The binder covers a mostly helical surface of an ANTAR domain-containing protein, running from a stretch of nonpolar side chains to a patch rich in arginines.

Target sequence: MRLRDEIVGALNLFRATPGPFDPAATPLAQALADVATISLLQQRSMHRSTVLNEQLQTALNSRVLIEQAKGKLAERRGIDMEQAFTTLRGYARAHNRRLSDLARAFIDDSEPLPGLRS

Starting 65-residue minibinder: SKFPFPPLIKVSKEGSKLYILNVIIEDGKVTAYLRIFDFETDEWTKIEANDDKEIVKLIRAFNAL

Here is the predicted structure of the unmutated complex.
Amino acid sequence: MRLRDEIVGALNLFRATPGPFDPAATPLAQALADVATISLLQQRSMHRSTVLNEQLQTALNSRVLIEQAKGKLAERRGIDMEQAFTTLRGYARAHNRRLSDLARAFIDDSEPLPGLRS
Amino acid sequence: SKFPFPPLIKVSKEGSKLYILNVIIEDGKVTAYLRIFDFETDEWTKIEANDDKEIVKLIRAFNAL
Repeated sequence: MRLRDEIVGALNLFRATPGPFDPAATPLAQALADVATISLLQQRSMHRSTVLNEQLQTALNSRVLIEQAKGKLAERRGIDMEQAFTTLRGYARAHNRRLSDLARAFIDDSEPLPGLRS
Repeated sequence: SKFPFPPLIKVSKEGSKLYILNVIIEDGKVTAYLRIFDFETDEWTKIEANDDKEIVKLIRAFNAL
């Protein structure tokens, strides 16, 4: 199991201490051991969950749209990406819209979007 | 050296939020951050932890979801 070996290797090098990783040494070591266990279990579970995969894909696709809308708005207004995001988010909240739906509409120029297009 | 753990992914019990925890070991230092996607608003939130105490707290909070 390649992932398990990579995780074990990384944990053994953690803290630059000779010998095997000791999960009981500190609260952080215990937390890392927990992350390692969950990572291995999740790897197996992700192969079986269509619903989780669809939810993850939805979230990642929304991120792509929002980044594209930020870039377009930043360019048009001559503002930075943080300012562009704040503007899009504020507009979405003020108009009770999903941020991804607003981002898509802005990218596509499919709606007038009063107060945003200028 | 840098080792990013695979992203850890959970959905809230009511189905409204997606949680993604990233934990990274780099040159003996641990960083963790939690990204939260709200399916009702399509908004992301990021919480970052860089010291050991906050990292433990973030990991434990994620595990309790």

Every structure and binding outcome here is a prediction from a modelled interface, with nothing measured. Each step replaces binder residues in the baseline, the best design so far. Residues of the target are marked as such.

Problem. Does valine in place of Ala32 do anything to binding?

Solution. Yes, it greatly weakens predicted binding, and the baseline stays. Ala32, in strand 4, has no lasting target contact, and the variant cannot be placed reliably, so contacts offer no explanation. A branched side chain may crowd the binder's own fold.

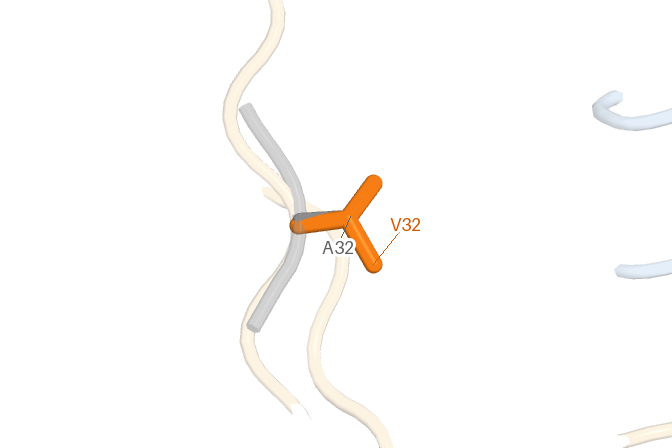
Valine (orange) in place of Ala32 (gray), overlaid on the earlier pose, with no target residue (blue in other close-ups) near enough to draw. These views use one predicted model apiece and draw its polar contacts as dashes; the discussion ignores those that don't recur across predictions.

Problem. Is a variant with glutamate in place of both Arg35 and Lys53 worse at binding than the baseline?

Solution. No, it is predicted to be better, and both replacements carry forward. Arg35, in strand 4, puts a positive charge beside target Arg63, and glutamate turns that repulsion into a salt bridge. Position 53, in the helix, stays off the target either way. The bridge is a plausible cause, though this step does not isolate it.

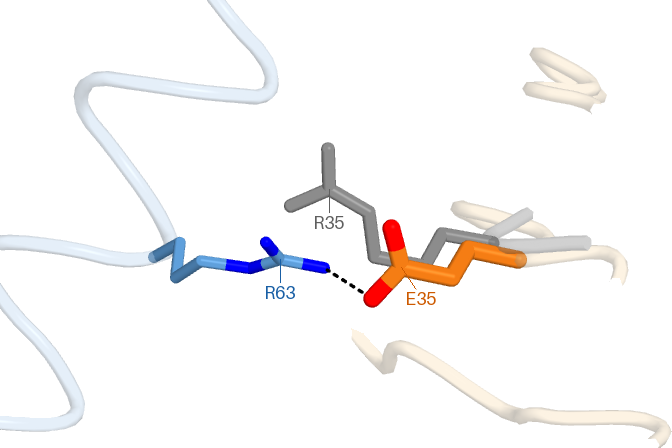
Glutamate in place of Arg35, beside target Arg63.

Problem. Do glutamate in place of Trp44 and phenylalanine in place of Ile59 impair binding?

Solution. Yes, modelled binding is severely impaired. In the baseline, Trp44 in strand 5 lies against target Ala59 and Arg63, while the helix's Ile59 meets target Ala31 and Val35. No dependable complex emerges for the variant. Lost aromatic packing, crowding by phenylalanine or both could be responsible.

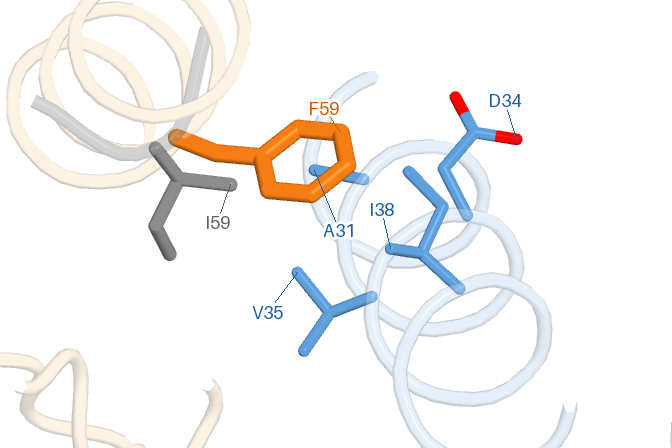
Phenylalanine in place of Ile59, with target Ala31, Asp34, Val35 and Ile38.

Problem. What verdict describes the effect of asparagine in place of Asp42 and leucine in place of Glu43?

Solution. Decline, in predicted binding. Both strand 5 acids form salt bridges, Asp42 with target Arg98 and Glu43 with target Arg89 and Arg93. Asparagine hydrogen-bonds to target Ser100 and leucine touches target Leu99, but these neutral contacts apparently cannot make up for the charge pairs.

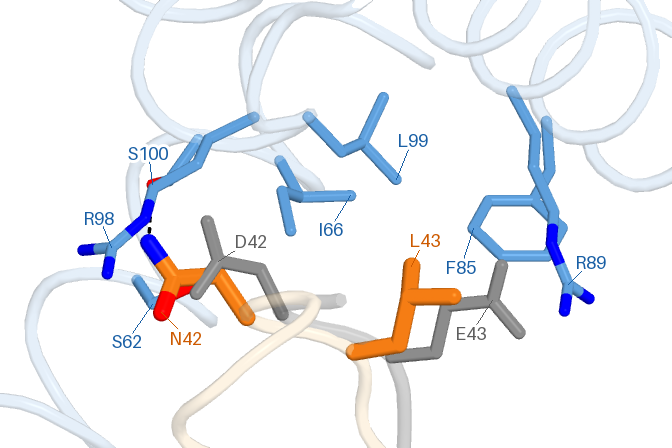
Asparagine in place of Asp42 and leucine in place of Glu43, near target Arg89, Arg98, Leu99 and Ser100.

Problem. Is the interaction likely to be reinforced by isoleucine in place of Leu8 and glutamate in place of Asp42?

Solution. Yes, it is predicted to be reinforced, and this becomes the baseline. Position 8, in strand 2, still touches target Val35, Ile38 and Ser39. Glu42 keeps the bridge to target Arg98 and the hydrogen bonds to target Leu99 and Ser100 and, one carbon longer, also bonds to target Ser62. The pair gains even though the binder's Phe3 loses its contacts.

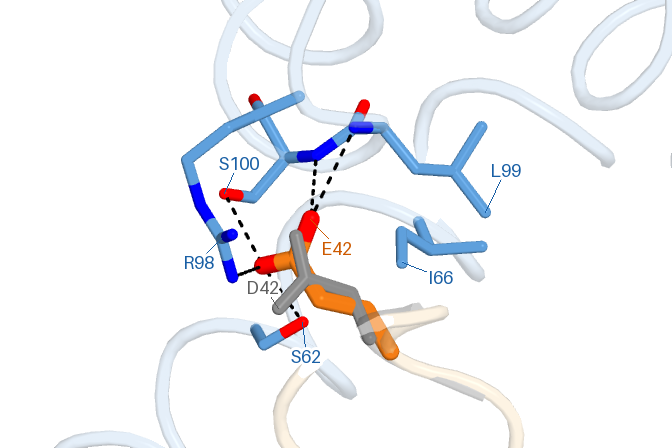
Glutamate in place of Asp42, with target Ser62, Arg98, Leu99 and Ser100.

Problem. Do tryptophan in place of Phe5 and asparagine in place of Glu43 affect binding at all?

Solution. Yes, computed binding weakens sharply. The loop residue Phe5 rests on target Val35 and Ala36, whereas tryptophan leaves that valine for target Ile7 and Leu11. Asn43 only grazes the target, giving up the bridges to its Arg89 and Arg93. Either change could be costly.

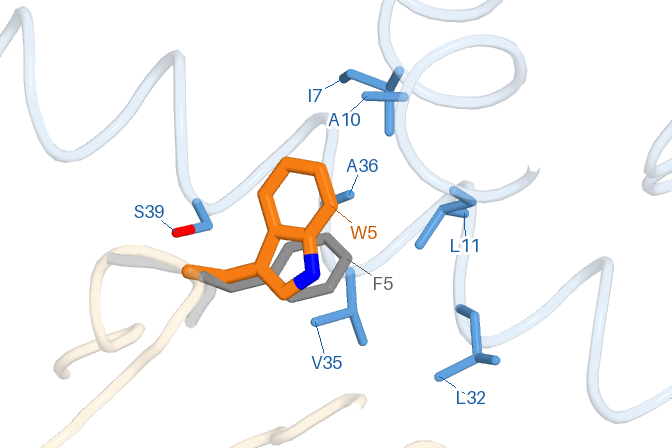
Tryptophan in place of Phe5, among target Ile7, Leu11, Val35 and Ala36.

Problem. With asparagine in place of Pro6 and lysine in place of Val11, is binding worse than the baseline's?

Solution. Yes, it is predicted to be worse. Asn6 keeps the loop's backbone bond to target Ser39 and trades packing against target Gln43 for a hydrogen bond. Lys11, in strand 2, adds a hydrogen bond to target Gln55, which valine only touches. The new bonds may not repay the cost of ordering more flexible residues and stripping away their water.

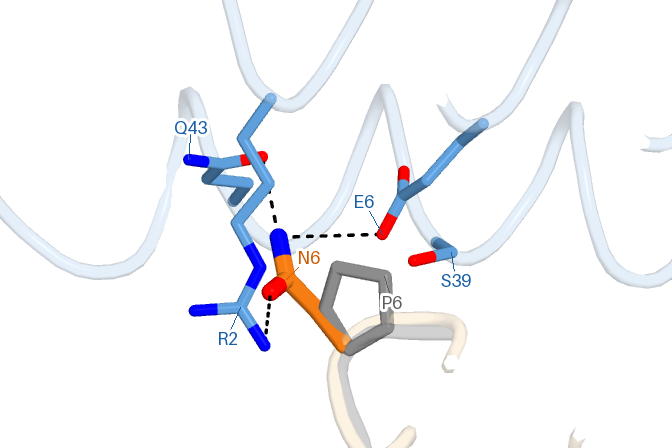
Asparagine in place of Pro6, near target Ser39 and Gln43.

Problem. Does aspartate in place of Glu42 impair binding?

Solution. Yes, predicted binding is badly impaired. Aspartate retains the bridge to target Arg98 but loses the hydrogen bonds to the target's Ser62 and Leu99 backbone. Next door, the binder's Glu43 loses its bridge to target Arg89. With charge unchanged, reach seems to matter, which supports a role for Glu42 in the earlier gain.

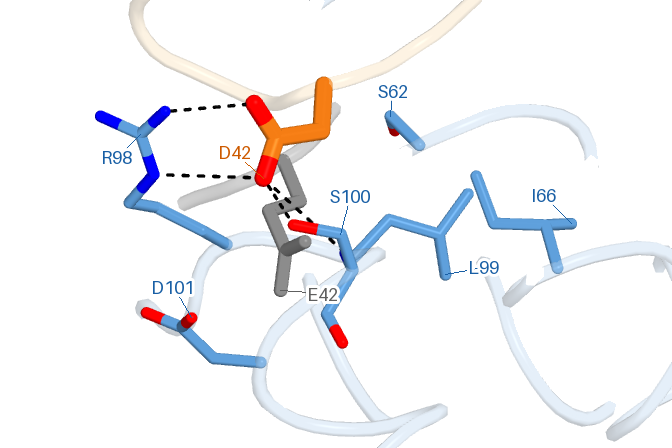
Aspartate in place of Glu42, with target Ser62, Arg98, Leu99 and Ser100.

Problem. What follows from glutamine in place of Glu43?

Solution. Decline, in modelled binding. Glutamate lies against target Phe85 and pairs with target Arg89 and Arg93, while glutamine hardly meets that patch. The two side chains are nearly the same size, so the missing charge is the likely cause.

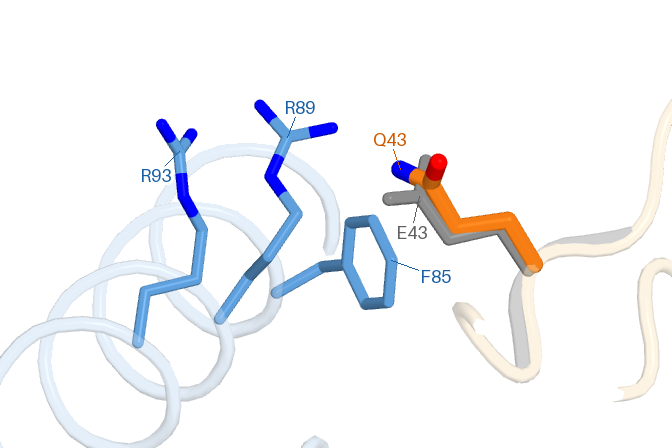
Glutamine in place of Glu43, near target Phe85, Arg89 and Arg93.

Problem. Is leucine in place of Asp52 likely to reinforce the interaction?

Solution. No, it is expected to stay about the same, and Asp52 is retained. Either side chain at this helix position touches target Leu28, so the more hydrophobic one finds no new partner.

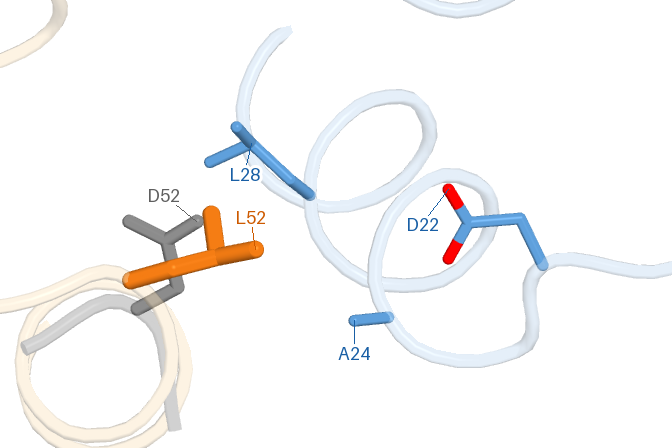
Leucine in place of Asp52, near target Asp22, Ala24 and Leu28.

Problem. Do leucine in place of Ile8 and tyrosine in place of Arg60 do anything to binding?

Solution. Not really: the prediction is about neutral, and neither is kept. Both isomers at position 8 meet target Val35, Ile38 and Ser39. In the helix, Arg60 only brushes target Pro27, whereas tyrosine hydrogen-bonds to the target's Asp34 and Ala31 backbone. The binder's Pro6, however, loses its backbone bond to target Ser39. The effects may be small or may cancel.

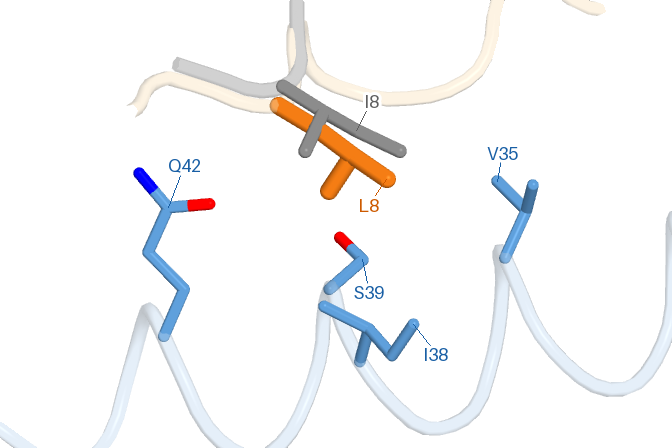
Leucine in place of Ile8, with target Val35, Ile38, Ser39 and Gln42.

Problem. Does a variant with phenylalanine in place of Leu18 and leucine in place of Phe39 bind worse than the baseline?

Solution. Yes, far worse in the prediction. In strand 3, Phe18 adds target Leu52 and Gln55 to the existing contact with target Leu56. Leu39 keeps its loop's backbone bond to target Arg98, but both it and the binder's Val11 lose touch with target Gln55. Moving the aromatic bulk may disturb the fit around that glutamine.

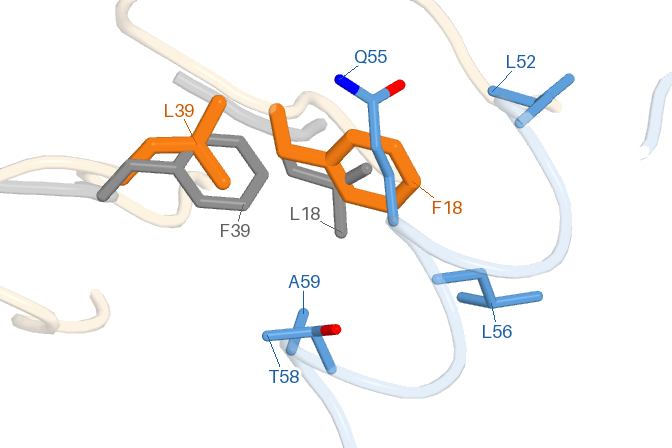
Phenylalanine in place of Leu18 and leucine in place of Phe39, around target Leu52, Gln55 and Leu56.

Problem. Does asparagine in place of Trp44 impair binding?

Solution. Yes, computed binding suffers heavily. Tryptophan covers target Ala59 and Arg63, and without it the binder has no reliable placement. This single replacement suggests that the broad ring supplies packing that smaller polar side chains, including the earlier glutamate, cannot.

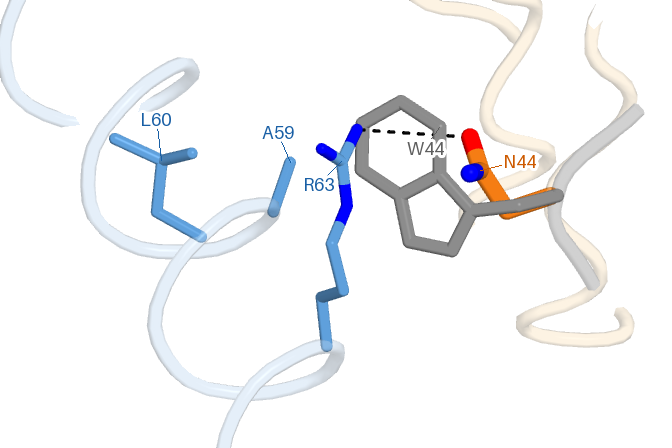
Asparagine in place of Trp44, with target Ala59, Leu60 and Arg63.

Problem. Which word sums up the effect of serine in place of Glu42?

Solution. Decline, in predicted binding. Serine still hydrogen-bonds to target Ser100 but loses the bridge to target Arg98 and the bond to target Ser62. The binder's Glu43 again loses its bridge to target Arg89. Short reach fits both serine and aspartate, although the contacts do not explain why serine costs less.

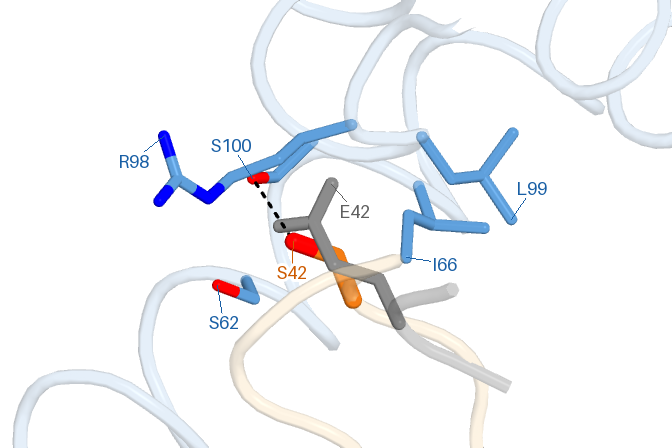
Serine in place of Glu42, with target Ser62, Arg98, Leu99 and Ser100.

Problem. Is the interaction likely to be reinforced by valine in place of Ile55?

Solution. Yes, the modelled interaction strengthens, and Val55 joins the baseline. Both side chains touch target Leu28 from the helix, so the local contact does not explain the gain. Elsewhere, Phe3 in the binder's first strand returns to target Glu6, Ile7 and Ala10, perhaps because the binder settles a little differently.

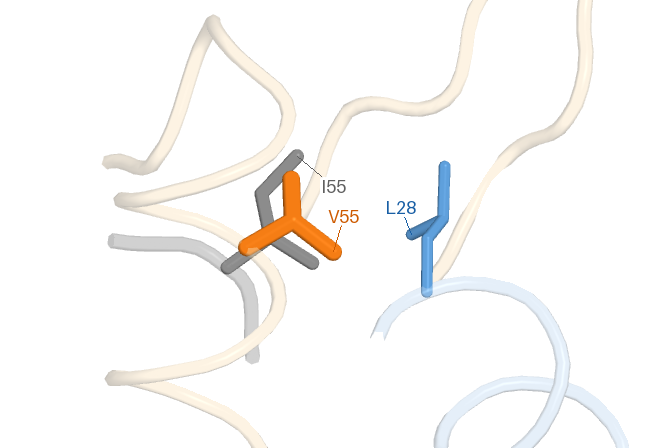
Valine in place of Ile55, beside target Leu28.

Problem. Do asparagine in place of Phe5 and histidine in place of Glu35 change binding at all?

Solution. Yes, they weaken predicted binding greatly. Neither new residue holds on to the target. Gone are Phe5's packing against target Leu11, Val35 and Ala36 and Glu35's bridge to target Arg63, and the binder's Phe3 and Pro6 also shed contacts. The hydrophobic and electrostatic losses cannot be separated here.

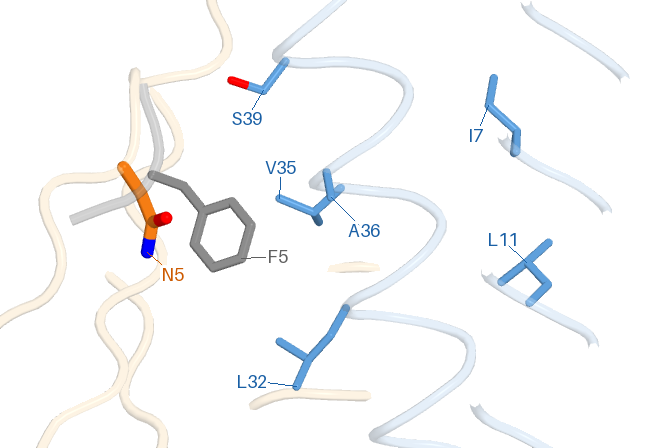
Asparagine in place of Phe5, near target Leu11, Val35 and Ala36.

Problem. Is binding worse than the baseline's with isoleucine in place of Phe37 and lysine in place of Glu43?

Solution. Yes, it is computed to be far worse. In the baseline, Phe37 in strand 4 sits against target Ala59 and Ser62, and Glu43 pairs with target Arg89. The variant yields no trustworthy arrangement, so lost ring packing and repulsion between lysine and arginine remain inferences.

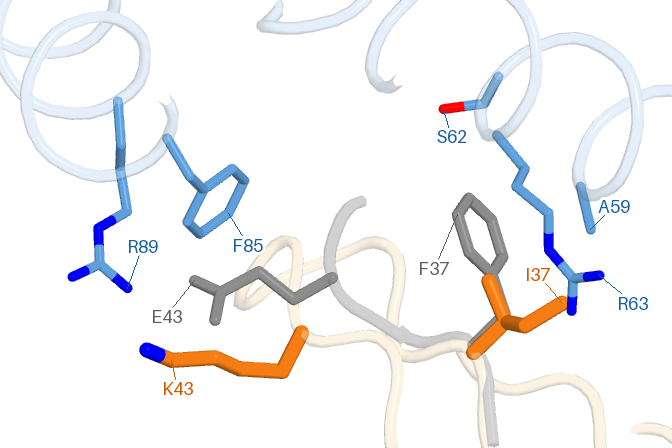
Isoleucine in place of Phe37 and lysine in place of Glu43, overlaid on the earlier pose near target Ala59, Ser62, Phe85 and Arg89.

Problem. Does arginine in place of Glu35 impair binding?

Solution. Yes, predicted binding falls steeply. The bridge to target Arg63 disappears, and arginine finds no lasting partner. Because the binder's Glu53 remains, this reversal isolates position 35 and supports charge pairing as the source of the earlier improvement.

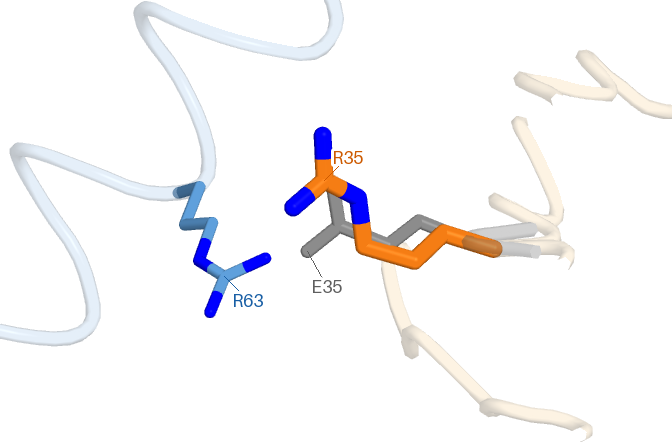
Arginine in place of Glu35, beside target Arg63.

Problem. What comes of tryptophan in place of Phe3 and tyrosine in place of Val11?

Solution. Decline, and a large one, in modelled binding. Position 3 leaves target Glu6, Ile7 and Ala10 for target Leu11, Leu32, Val35 and Ala36, while the binder's Phe5 loses target Val35. Tyr11 keeps contact with target Gln55 and adds a bond to the target's Leu52 backbone. Tryptophan may displace its neighbours, but tyrosine could share the blame, and neither is kept.

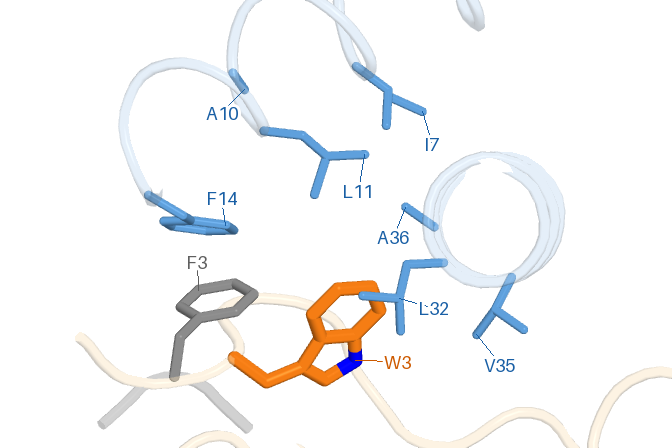
Tryptophan in place of Phe3, among target Ile7, Ala10, Leu11, Leu32, Val35 and Ala36.

The best design carries Ile8, Glu35, Glu42, Glu53 and Val55, and is predicted to bind far better than the starting one.

Final sequence: SKFPFPPIIKVSKEGSKLYILNVIIEDGKVTAYLEIFDFETEEWTKIEANDDEEVVKLIRAFNAL

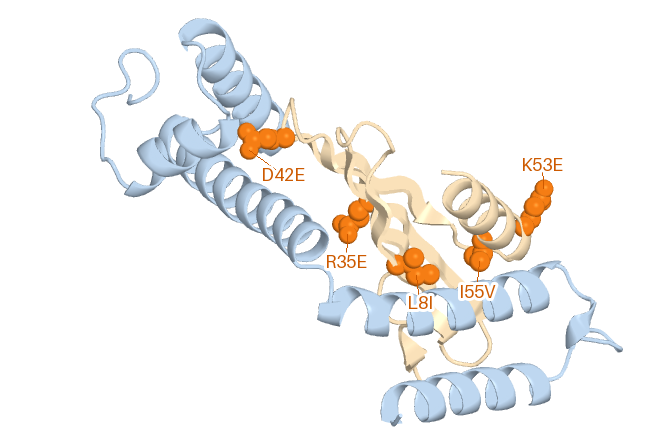
The final complex, with the target pale blue, the binder pale orange and side chains that differ from the start as orange spheres.

The predictions favor a binder that meets this target's arginines with glutamates: Glu35 for target Arg63, Glu43 for target Arg89, and Glu42 for target Arg98, long enough to bond with target Ser62 as well. They also favor keeping Trp44 and, on less direct evidence, Phe37 over target Ala59, Phe39 by target Gln55, and Phe3, Phe5 and Pro6 along the nonpolar stretch. Aliphatic residues complete the fit, with isoleucine or leucine at position 8 and valine at 55, while position 52 accepts aspartate or leucine.

The designs predicted to fare worse neutralize or reverse those three glutamates, shorten position 42, put a small polar residue at 44, or put valine at 32. Larger rings at 3, 5, 11, 18 and 59 also call for caution, though each appears only alongside another replacement. On this surface, the predictions favor matched charge and side chains sized to leave their neighbours' contacts intact.